Designing a minibinder against an Aspergillus cupin domain

The binder covered a patch of strands and loops on an (S)-ureidoglycine aminohydrolase cupin domain-containing protein from Aspergillus, including the target's C-terminal tail. The target sequence may represent just one domain of that protein. All structures and binding outcomes described here were computed, and none was measured.

Target sequence: MAPSTPNLQGSGSPASIPYGPYTSFPWEPLPEYGGSKSVIYRSEDGKIVAAAATESGTATLTYPCDEFFYVTAGWVKMNVHGGDHFVLNAGQFIYLKKGTTVDFEFGPEFANVAVFIDSNRVDLL

Starting binder, 69 residues: SELAYKRMKREFEKLMRDQSPASEVRRLVRKVEDWLAKNGTANPNIPLLLTKARNYLKRVEKAEAEAAQ

Structure prediction before any mutation:
């Protein structure tokens, strides 16, 4: 099936759904995570942000909101404070709840797509 | 606290844009820490800014250490 022409500037309304290759959306530096980011969608009330990211090296974050992410390339090692530690490879997803503290180690060429939930109170991306 | 957040965020963004040395980033981290200790906040963006600045500082410190070797 031939893919439809992407809508890289969609509002999320029924007449203008954003879709397409995440690599085609606008990318900006994300130096605090050693990479770059691309916001695909922000809801008008600020509660939902959908984005893609590349990241490298290490980082620590205490989640200010919930995040779902799906690994599209590479791997990430995660150490959840007071909890488990594991590796996610491309094709795996995870759900992280607000308040969770994680140490991340990003593998070569790590990339993901994510949705941040109840993020209207924080300046995440 | 909203004005304070905007000022510190702007300063952090400039430090990253200019690729400032670790000493300058460390000064900003201390500024945000001191502000939080003195004022507290219900504004979650300020603790998040501190987290972002600490992550960035670690990267700059590592890069400087590697360059010195």
């Amino acid at each position: 099936m031939a893919p439809s022409t992407p809508n890289l500037q969609g509002s999320g309304s029924p007449a203008s759904i954003p879709y397409g290759p995440y690599t085609s959306f606008p990318w900006e530096p994300l130096p605090e995570y050693g990479g770059s980011k691309s916001v695909i969608y922000r809801s008008e009330d600020g509660k939902i942000v959908a984005a893609a990211a590349t990241e490298s090296g290490t980082a620590t974050l205490t989640y200010p909101c919930d995040e779902f992410f799906y690994v599209t390339a590479g791997w990430v090692k995660m150490n959840v404070h007071g909890g488990d530690h594991f590796v996610l490879n491309a094709g795996q997803f995870i759900y992280l709840k607000k308040g969770t503290t994680v140490d991340f180690e990003f593998g070569p060429e790590f990339a993901n797509v994510a949705v941040f939930i109840d993020s209207n109170r924080v300046d995440l991306l | 606290s909203e004005l304070a957040y905007k000022r510190m965020k702007r300063e952090f963004e400039k430090l990253m844009r200019d690729q400032s040395p670790a000493s300058e980033v460390r000064r900003l981290v201390r500024k945000v820490e001191d502000w939080l200790a003195k004022n507290g906040t219900a504004n979650p963006n300020i603790p998040l800014l501190l987290t972002k600045a600490r992550n960035y500082l670690k990267r700059v410190e590592k890069a400087e250490a590697e360059a010195a070797q």

The starting design met the target with helices 1 and 3. Helix 3 ran from the tail (target V122 to L124), across a strand (target T58 to L61), to a loop (target P31 to G34). Helix 1 reached target D123 and P31. A script chose the changes, and each round was built on and compared with the current lead, the best design up to that point.

Round 1. K58Q, in helix 3, was predicted to impair binding. Binder K58 had only grazed target T58, A59 and T60, and the variant could not be placed reliably on the target. The change removed a positive charge, but such faint contacts did not explain the loss. The starting design remained the lead.

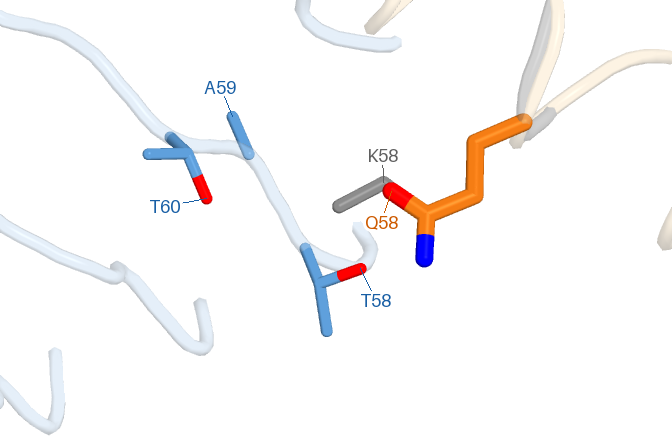
K58Q overlaid on the earlier pose near target T58, A59 and T60, with the old side chain gray, the new one orange and target residues blue. The close-ups each come from a single predicted structure, whose polar contacts are dashed; a bond that most other predictions lack is treated as absent in the text.

Round 2. With K52M, in helix 3, predicted engagement of the target fell below that of the current lead. Binder K52 had rested against target E32 and hydrogen-bonded to the backbone of target D123 and L124. The variant's binding mode was uncertain. Methionine has a similar reach but no amino group, so the lysine's polar tip probably mattered. The change was dropped.

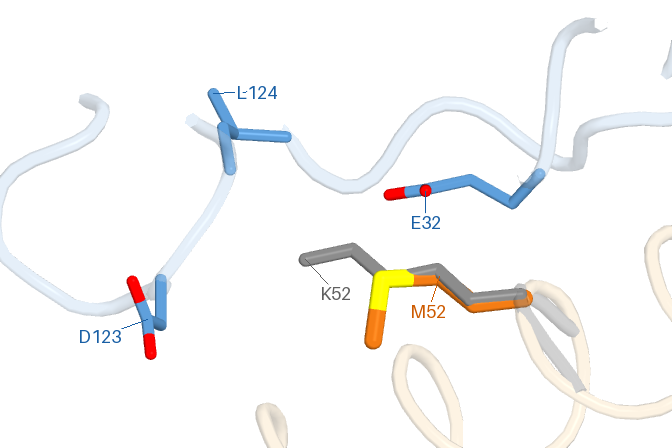
K52M overlaid on the earlier pose, with target E32, D123 and L124.

Round 3. K9I, N55H and R59K together lowered the predicted affinity. In helix 1, binder K9 had formed a salt bridge with target D123. In helix 3, N55 had hydrogen-bonded to the backbone of target T60, and R59 to that of target E32, Y33, S56 and T58. No dependable complex emerged, and with so many polar contacts at stake, no single change could be blamed. None was kept.

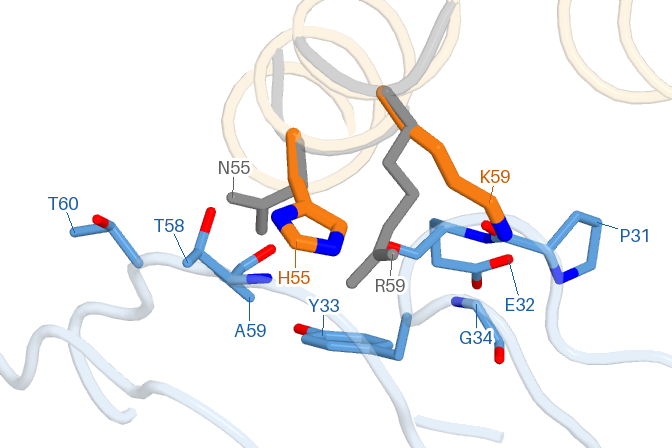
R59K and N55H overlaid on the earlier pose, with target P31 to G34 and T58 to T60.

Round 4. Once the binder acquired T51S, in helix 3, the modeled complex was far more stable. Binder T51 had leaned on target L61, whereas S51 hydrogen-bonded to the backbone of target T60. Serine keeps threonine's hydroxyl without its methyl group, which may have let the helix settle more comfortably against the strand. This variant became the current lead.

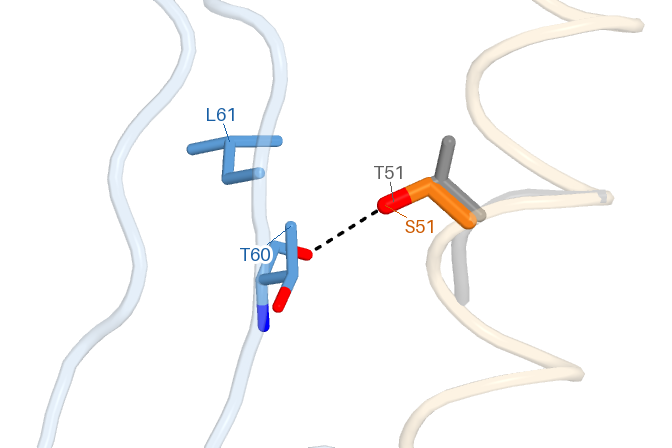
T51S beside target T60 and L61.

Round 5. N55M was predicted to be highly detrimental to binding. Binder N55 had lain against target A59 while hydrogen-bonding to the backbone of target T60, and the methionine variant had no trustworthy placement. Exposed strand backbone offers polar groups that a short amide can satisfy, and a longer, nonpolar side chain presumably could not. The lead kept N55.

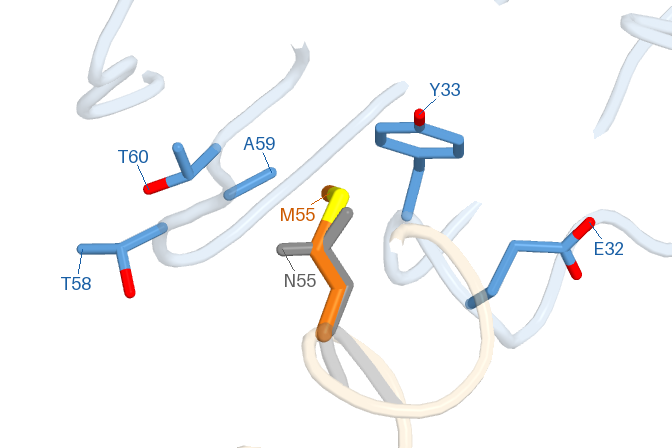
N55M overlaid on the earlier pose, with target E32, Y33 and T58 to T60.

Round 6. The variant carrying L48Y, K52E and K58R was expected to bind far less avidly than the current lead. Binder L48 had nestled against target P64 and L124, K52 had bonded to the tail's backbone, and K58 had made little contact. The new arrangement was unresolved. Tyrosine may have crowded the hydrophobic patch, and glutamate may have been repelled by target E32 and D123, but these effects were not separated. The set was discarded.

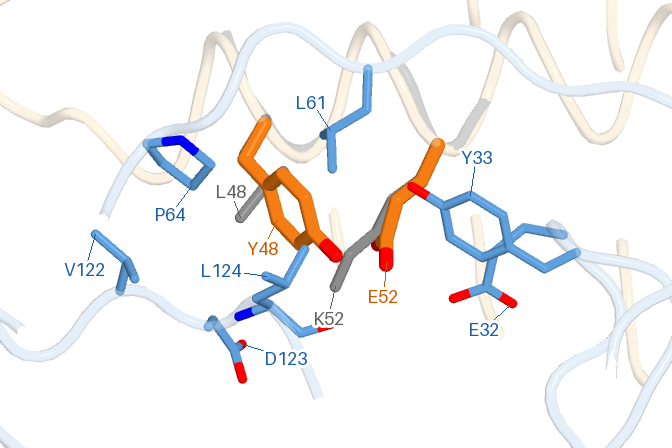
L48Y and K52E overlaid on the earlier pose, with target E32, Y33, L61, P64 and V122 to L124.

Round 7. M16Y, P44V and K58Q were modeled together and appeared to enhance binding. In helix 1, Y16 extended the methionine's contact with target P31 to P29, as suits an aromatic ring meeting prolines. In helix 3, V44 only brushed target R121 and V122, where P44 had sat against V122. Binder Q58 hydrogen-bonded to both the side chain and backbone of target T58. Binder N55 also gained contact with target E32, while Y56 lost it. All three changes entered the lead, with the credit shared. K58Q had fared worse alone in round 1, so its effect may depend on the surrounding sequence.

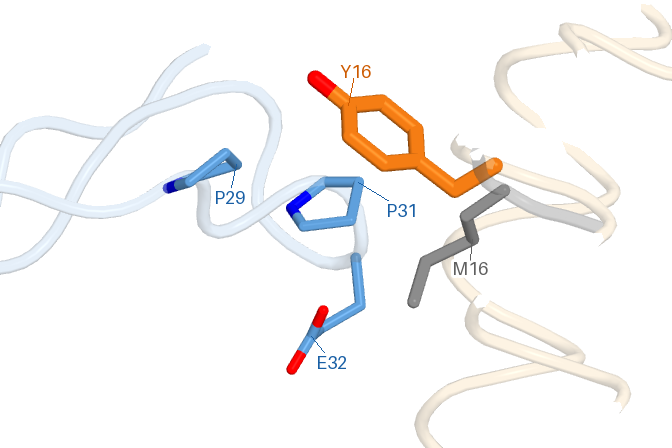
M16Y beside target P29, P31 and E32.

Round 8. Y5F, in helix 1, sharply reduced predicted engagement relative to the current lead. Binder F5 still lay against target D123 but lacked the tyrosine's hydrogen bond to it, and added contact between binder K9 and D123 did not compensate. Since only a hydroxyl had been removed, that hydrogen bond was very likely important. The lead kept Y5.

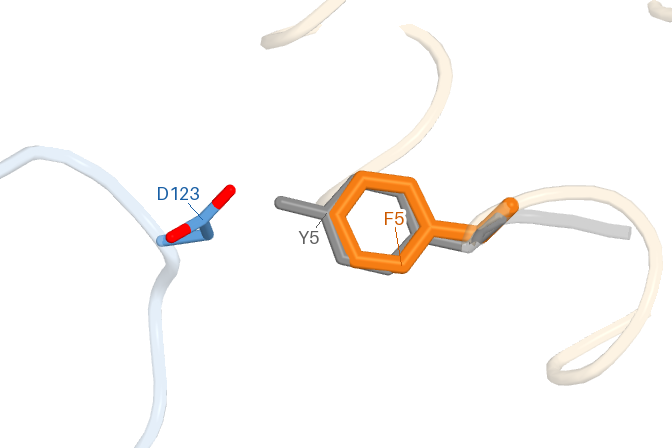
Y5F beside target D123.

Round 9. Y16K with V44G greatly lowered the predicted affinity. Binder K16 still touched target P31 and formed a salt bridge with E32, but it gave up the ring's contact with P29. G44 had no lasting contact with the target. Binder Y56 regained target E32, while N45 lost its snug fit against target D123. Either the missing ring or glycine's tendency to loosen a helix could have outweighed the new salt bridge. Both changes were dropped.

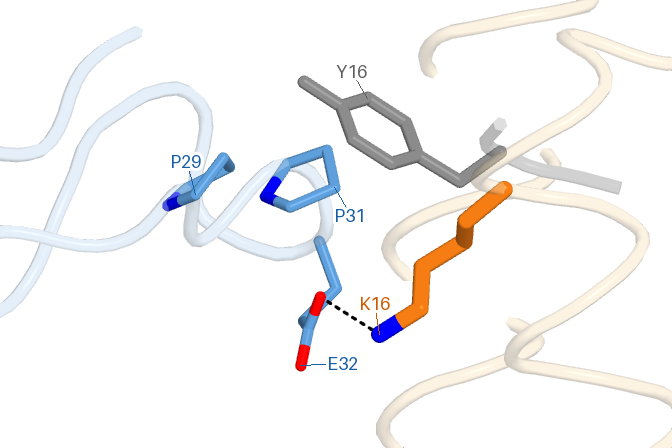
Y16K beside target P29, P31 and E32.

Round 10. With F12L and L48V, the complex was computed to be more stable. In helix 1, F12 had skimmed target E32, and L12 made no persistent target contact. V48 met target P64 and L124 just as leucine had. Nearby, binder Y16 traded its contact with target P29 for a hydrogen bond to E32, and Y56 came back against E32. The smaller side chains may have allowed a better overall fit, though neither was tested alone. Both were carried into the new lead.

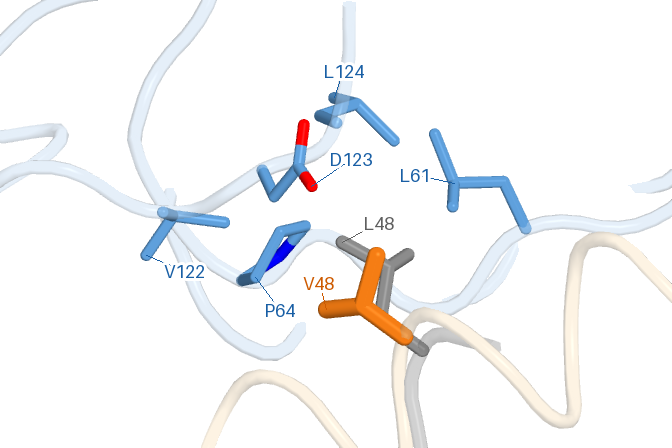
L48V beside target L61, P64 and V122 to L124.

Round 11. S51I with R59F was predicted to be very harmful to binding. In the current lead, binder S51 only lightly touched target T60 and L61, while R59 hydrogen-bonded to the backbone of target E32, S56 and T58 and lay along E32 to G34. The variant could not be positioned with confidence. Phenylalanine cannot donate those bonds, and isoleucine restored bulk where trimming had helped, so either could have been responsible. Neither was kept.

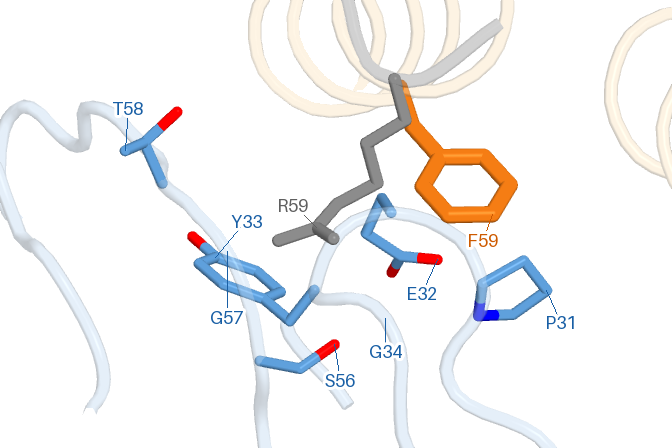
R59F overlaid on the earlier pose, with target P31 to G34 and S56 to T58.

Round 12. The variant with N55F and Y56M was expected to bind much less avidly than the current lead. Binder N55 had fitted against target E32 and A59 and bonded to the T60 backbone, while Y56, also in helix 3, had covered target P31 and E32. No clear binding mode remained. Losing the amide was a plausible cause, as in round 5, which left the contribution of Y56M unknown. The lead was unchanged.

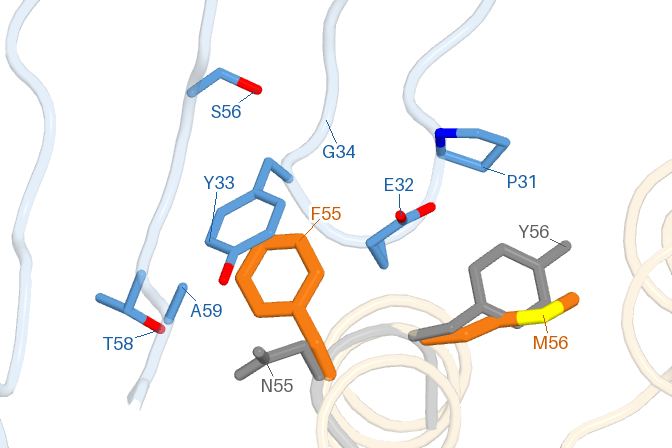
N55F and Y56M overlaid on the earlier pose, with target P31 to G34, S56, T58 and A59.

Round 13. Y5K, N45V and V48F, modeled together, appeared to impair binding severely. All three positions had faced the tail. Binder Y5 had hydrogen-bonded to target D123, N45 in helix 3 to that residue's backbone, and V48 had touched target P64 and L124. The variant's placement was unreliable. Lost polar contacts and crowding by phenylalanine were both possible causes, and the set was rejected.

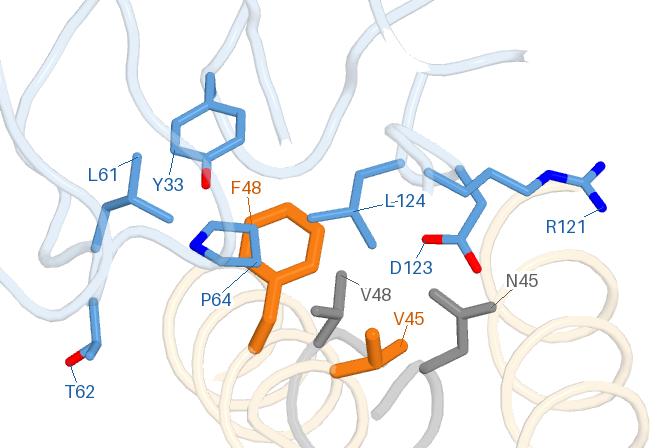
V48F and N45V with target Y33, L61, T62, P64, R121, D123 and L124.

Round 14. With Y16F, N55L and Q58M, predicted engagement fell far below that of the current lead. Binder Y16 had hydrogen-bonded to target E32, N55 to the backbone of target T60, and Q58 to target T58. Each replacement was broadly similar in size but nonpolar, and no convincing complex was found. Shape alone seemed insufficient on this polar surface, although the individual costs were unknown. None was retained.

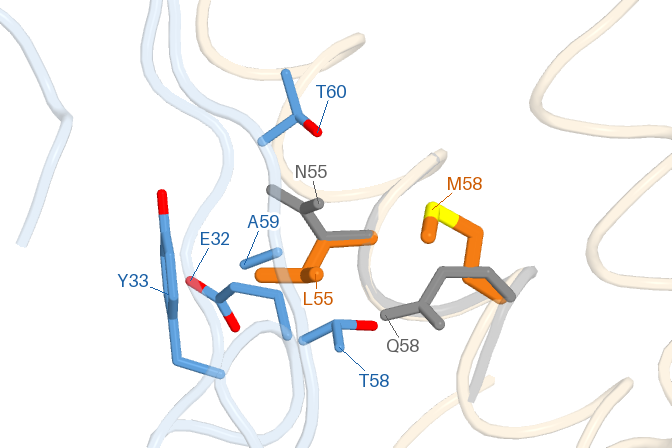
N55L and Q58M overlaid on the earlier pose, with target E32, Y33 and T58 to T60.

Round 15. R59K on its own lowered the predicted affinity. Binder K59 still lay along target Y33 and G34 and bonded to the T58 backbone, but it lost arginine's bonds to the backbone of target E32 and S56. Binder Q58 also lost its backbone bond to target T58, while S51 gained one to T60. Because the charge was preserved, arginine's advantage probably came from its broad guanidinium group, which can reach several backbone carbonyls at once. R59 stayed.

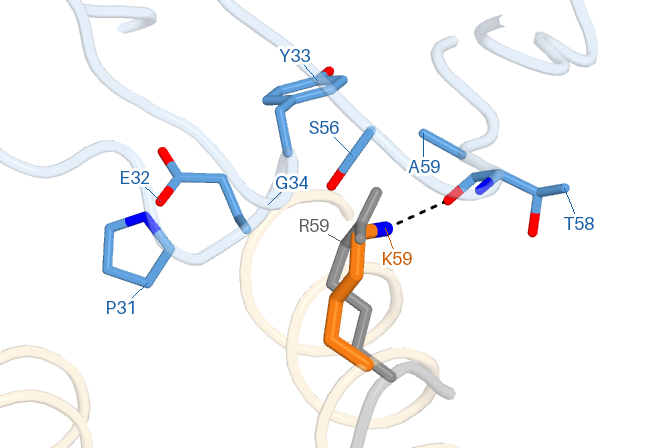
R59K beside target P31 to G34, S56, T58 and A59.

Round 16. When the binder took on V48A and R59K, the modeled complex was far less stable. K59 made the same reduced contacts as before. Binder A48 reached target P64 but not L124, and N45 lost its hold on target V122 and D123. New contacts from binder V44 to target K98, and from S51 to target L61 and T62, did not make up for this. The loss exceeded that of R59K alone, suggesting that alanine was too small to support the tail. Both changes were dropped.

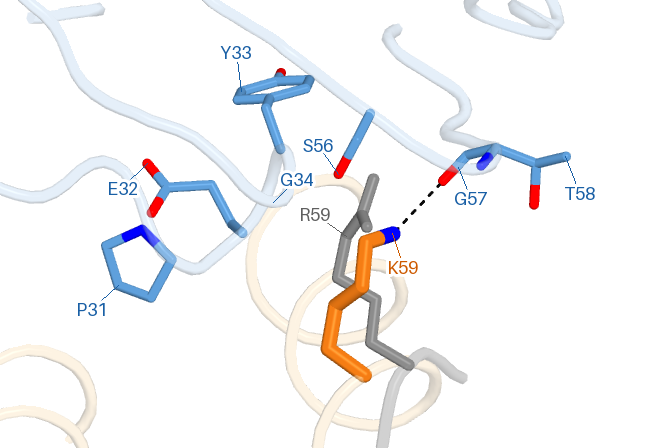
R59K from the V48A and R59K variant, beside target P31 to G34 and S56 to T58.

Round 17. N55H, Q58E and R59K together were predicted to be strongly detrimental. The original binder residues had all hydrogen-bonded to the target's strand, N55 at T60 and both Q58 and R59 at T58. The variant had no well-defined position on the target. Beyond the known cost of R59K, histidine may have missed asparagine's geometry, and glutamate cannot donate a hydrogen bond as glutamine does. The set was not kept.

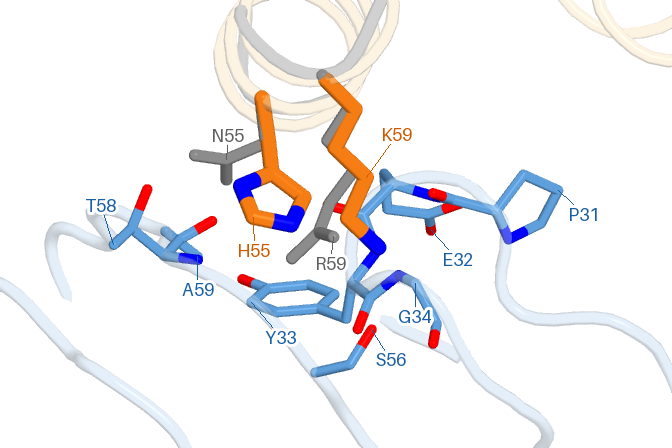
R59K and N55H overlaid on the earlier pose, with target P31 to G34, S56, T58 and A59.

The best design overall was the lead from round 10, carrying F12L, M16Y, P44V, L48V, T51S and K58Q. It was predicted to bind far better than the start, and its interface was modeled with confidence.

Final binder: SELAYKRMKRELEKLYRDQSPASEVRRLVRKVEDWLAKNGTANVNIPVLLSKARNYLQRVEKAEAEAAQ

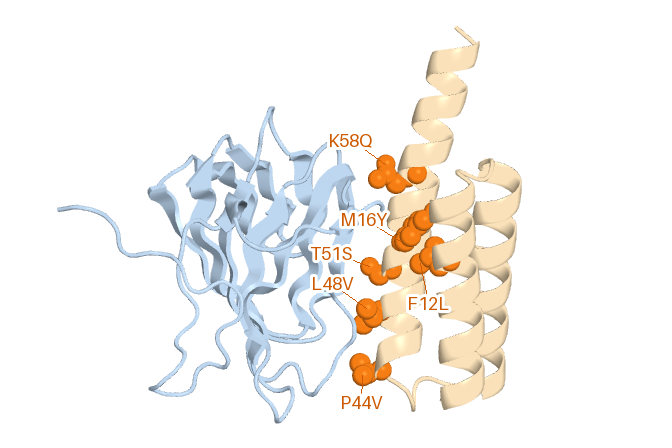
The final complex, with the target pale blue, the binder pale orange and side chains that differ from the start shown as orange spheres.

The predictions favored a binder that supplied well-placed hydrogen bonds, many of them to the target's backbone. Single changes gave the clearest evidence: tyrosine at binder position 5 for target D123, lysine at 52 for the tail's backbone, asparagine at 55 for the backbone of target T60, and arginine at 59 to link the target's E32 loop with S56 and T58. Position 51 did better with a small serine than with threonine.

Other preferences rested on grouped changes and were less certain. Binder K9 and N45 supported the grip on target D123, Q58 bonded to target T58, and tyrosines at 16 and 56 covered target P31 and E32. Position 48 seemed to suit a mid-sized aliphatic side chain against target P64 and L124, since variants with alanine or an aromatic ring there fared poorly. The predictions argued against replacing the interface's hydrogen-bond donors with nonpolar or acidic groups, adding bulk at 48 or 51, and treating lysine as a substitute for arginine at 59.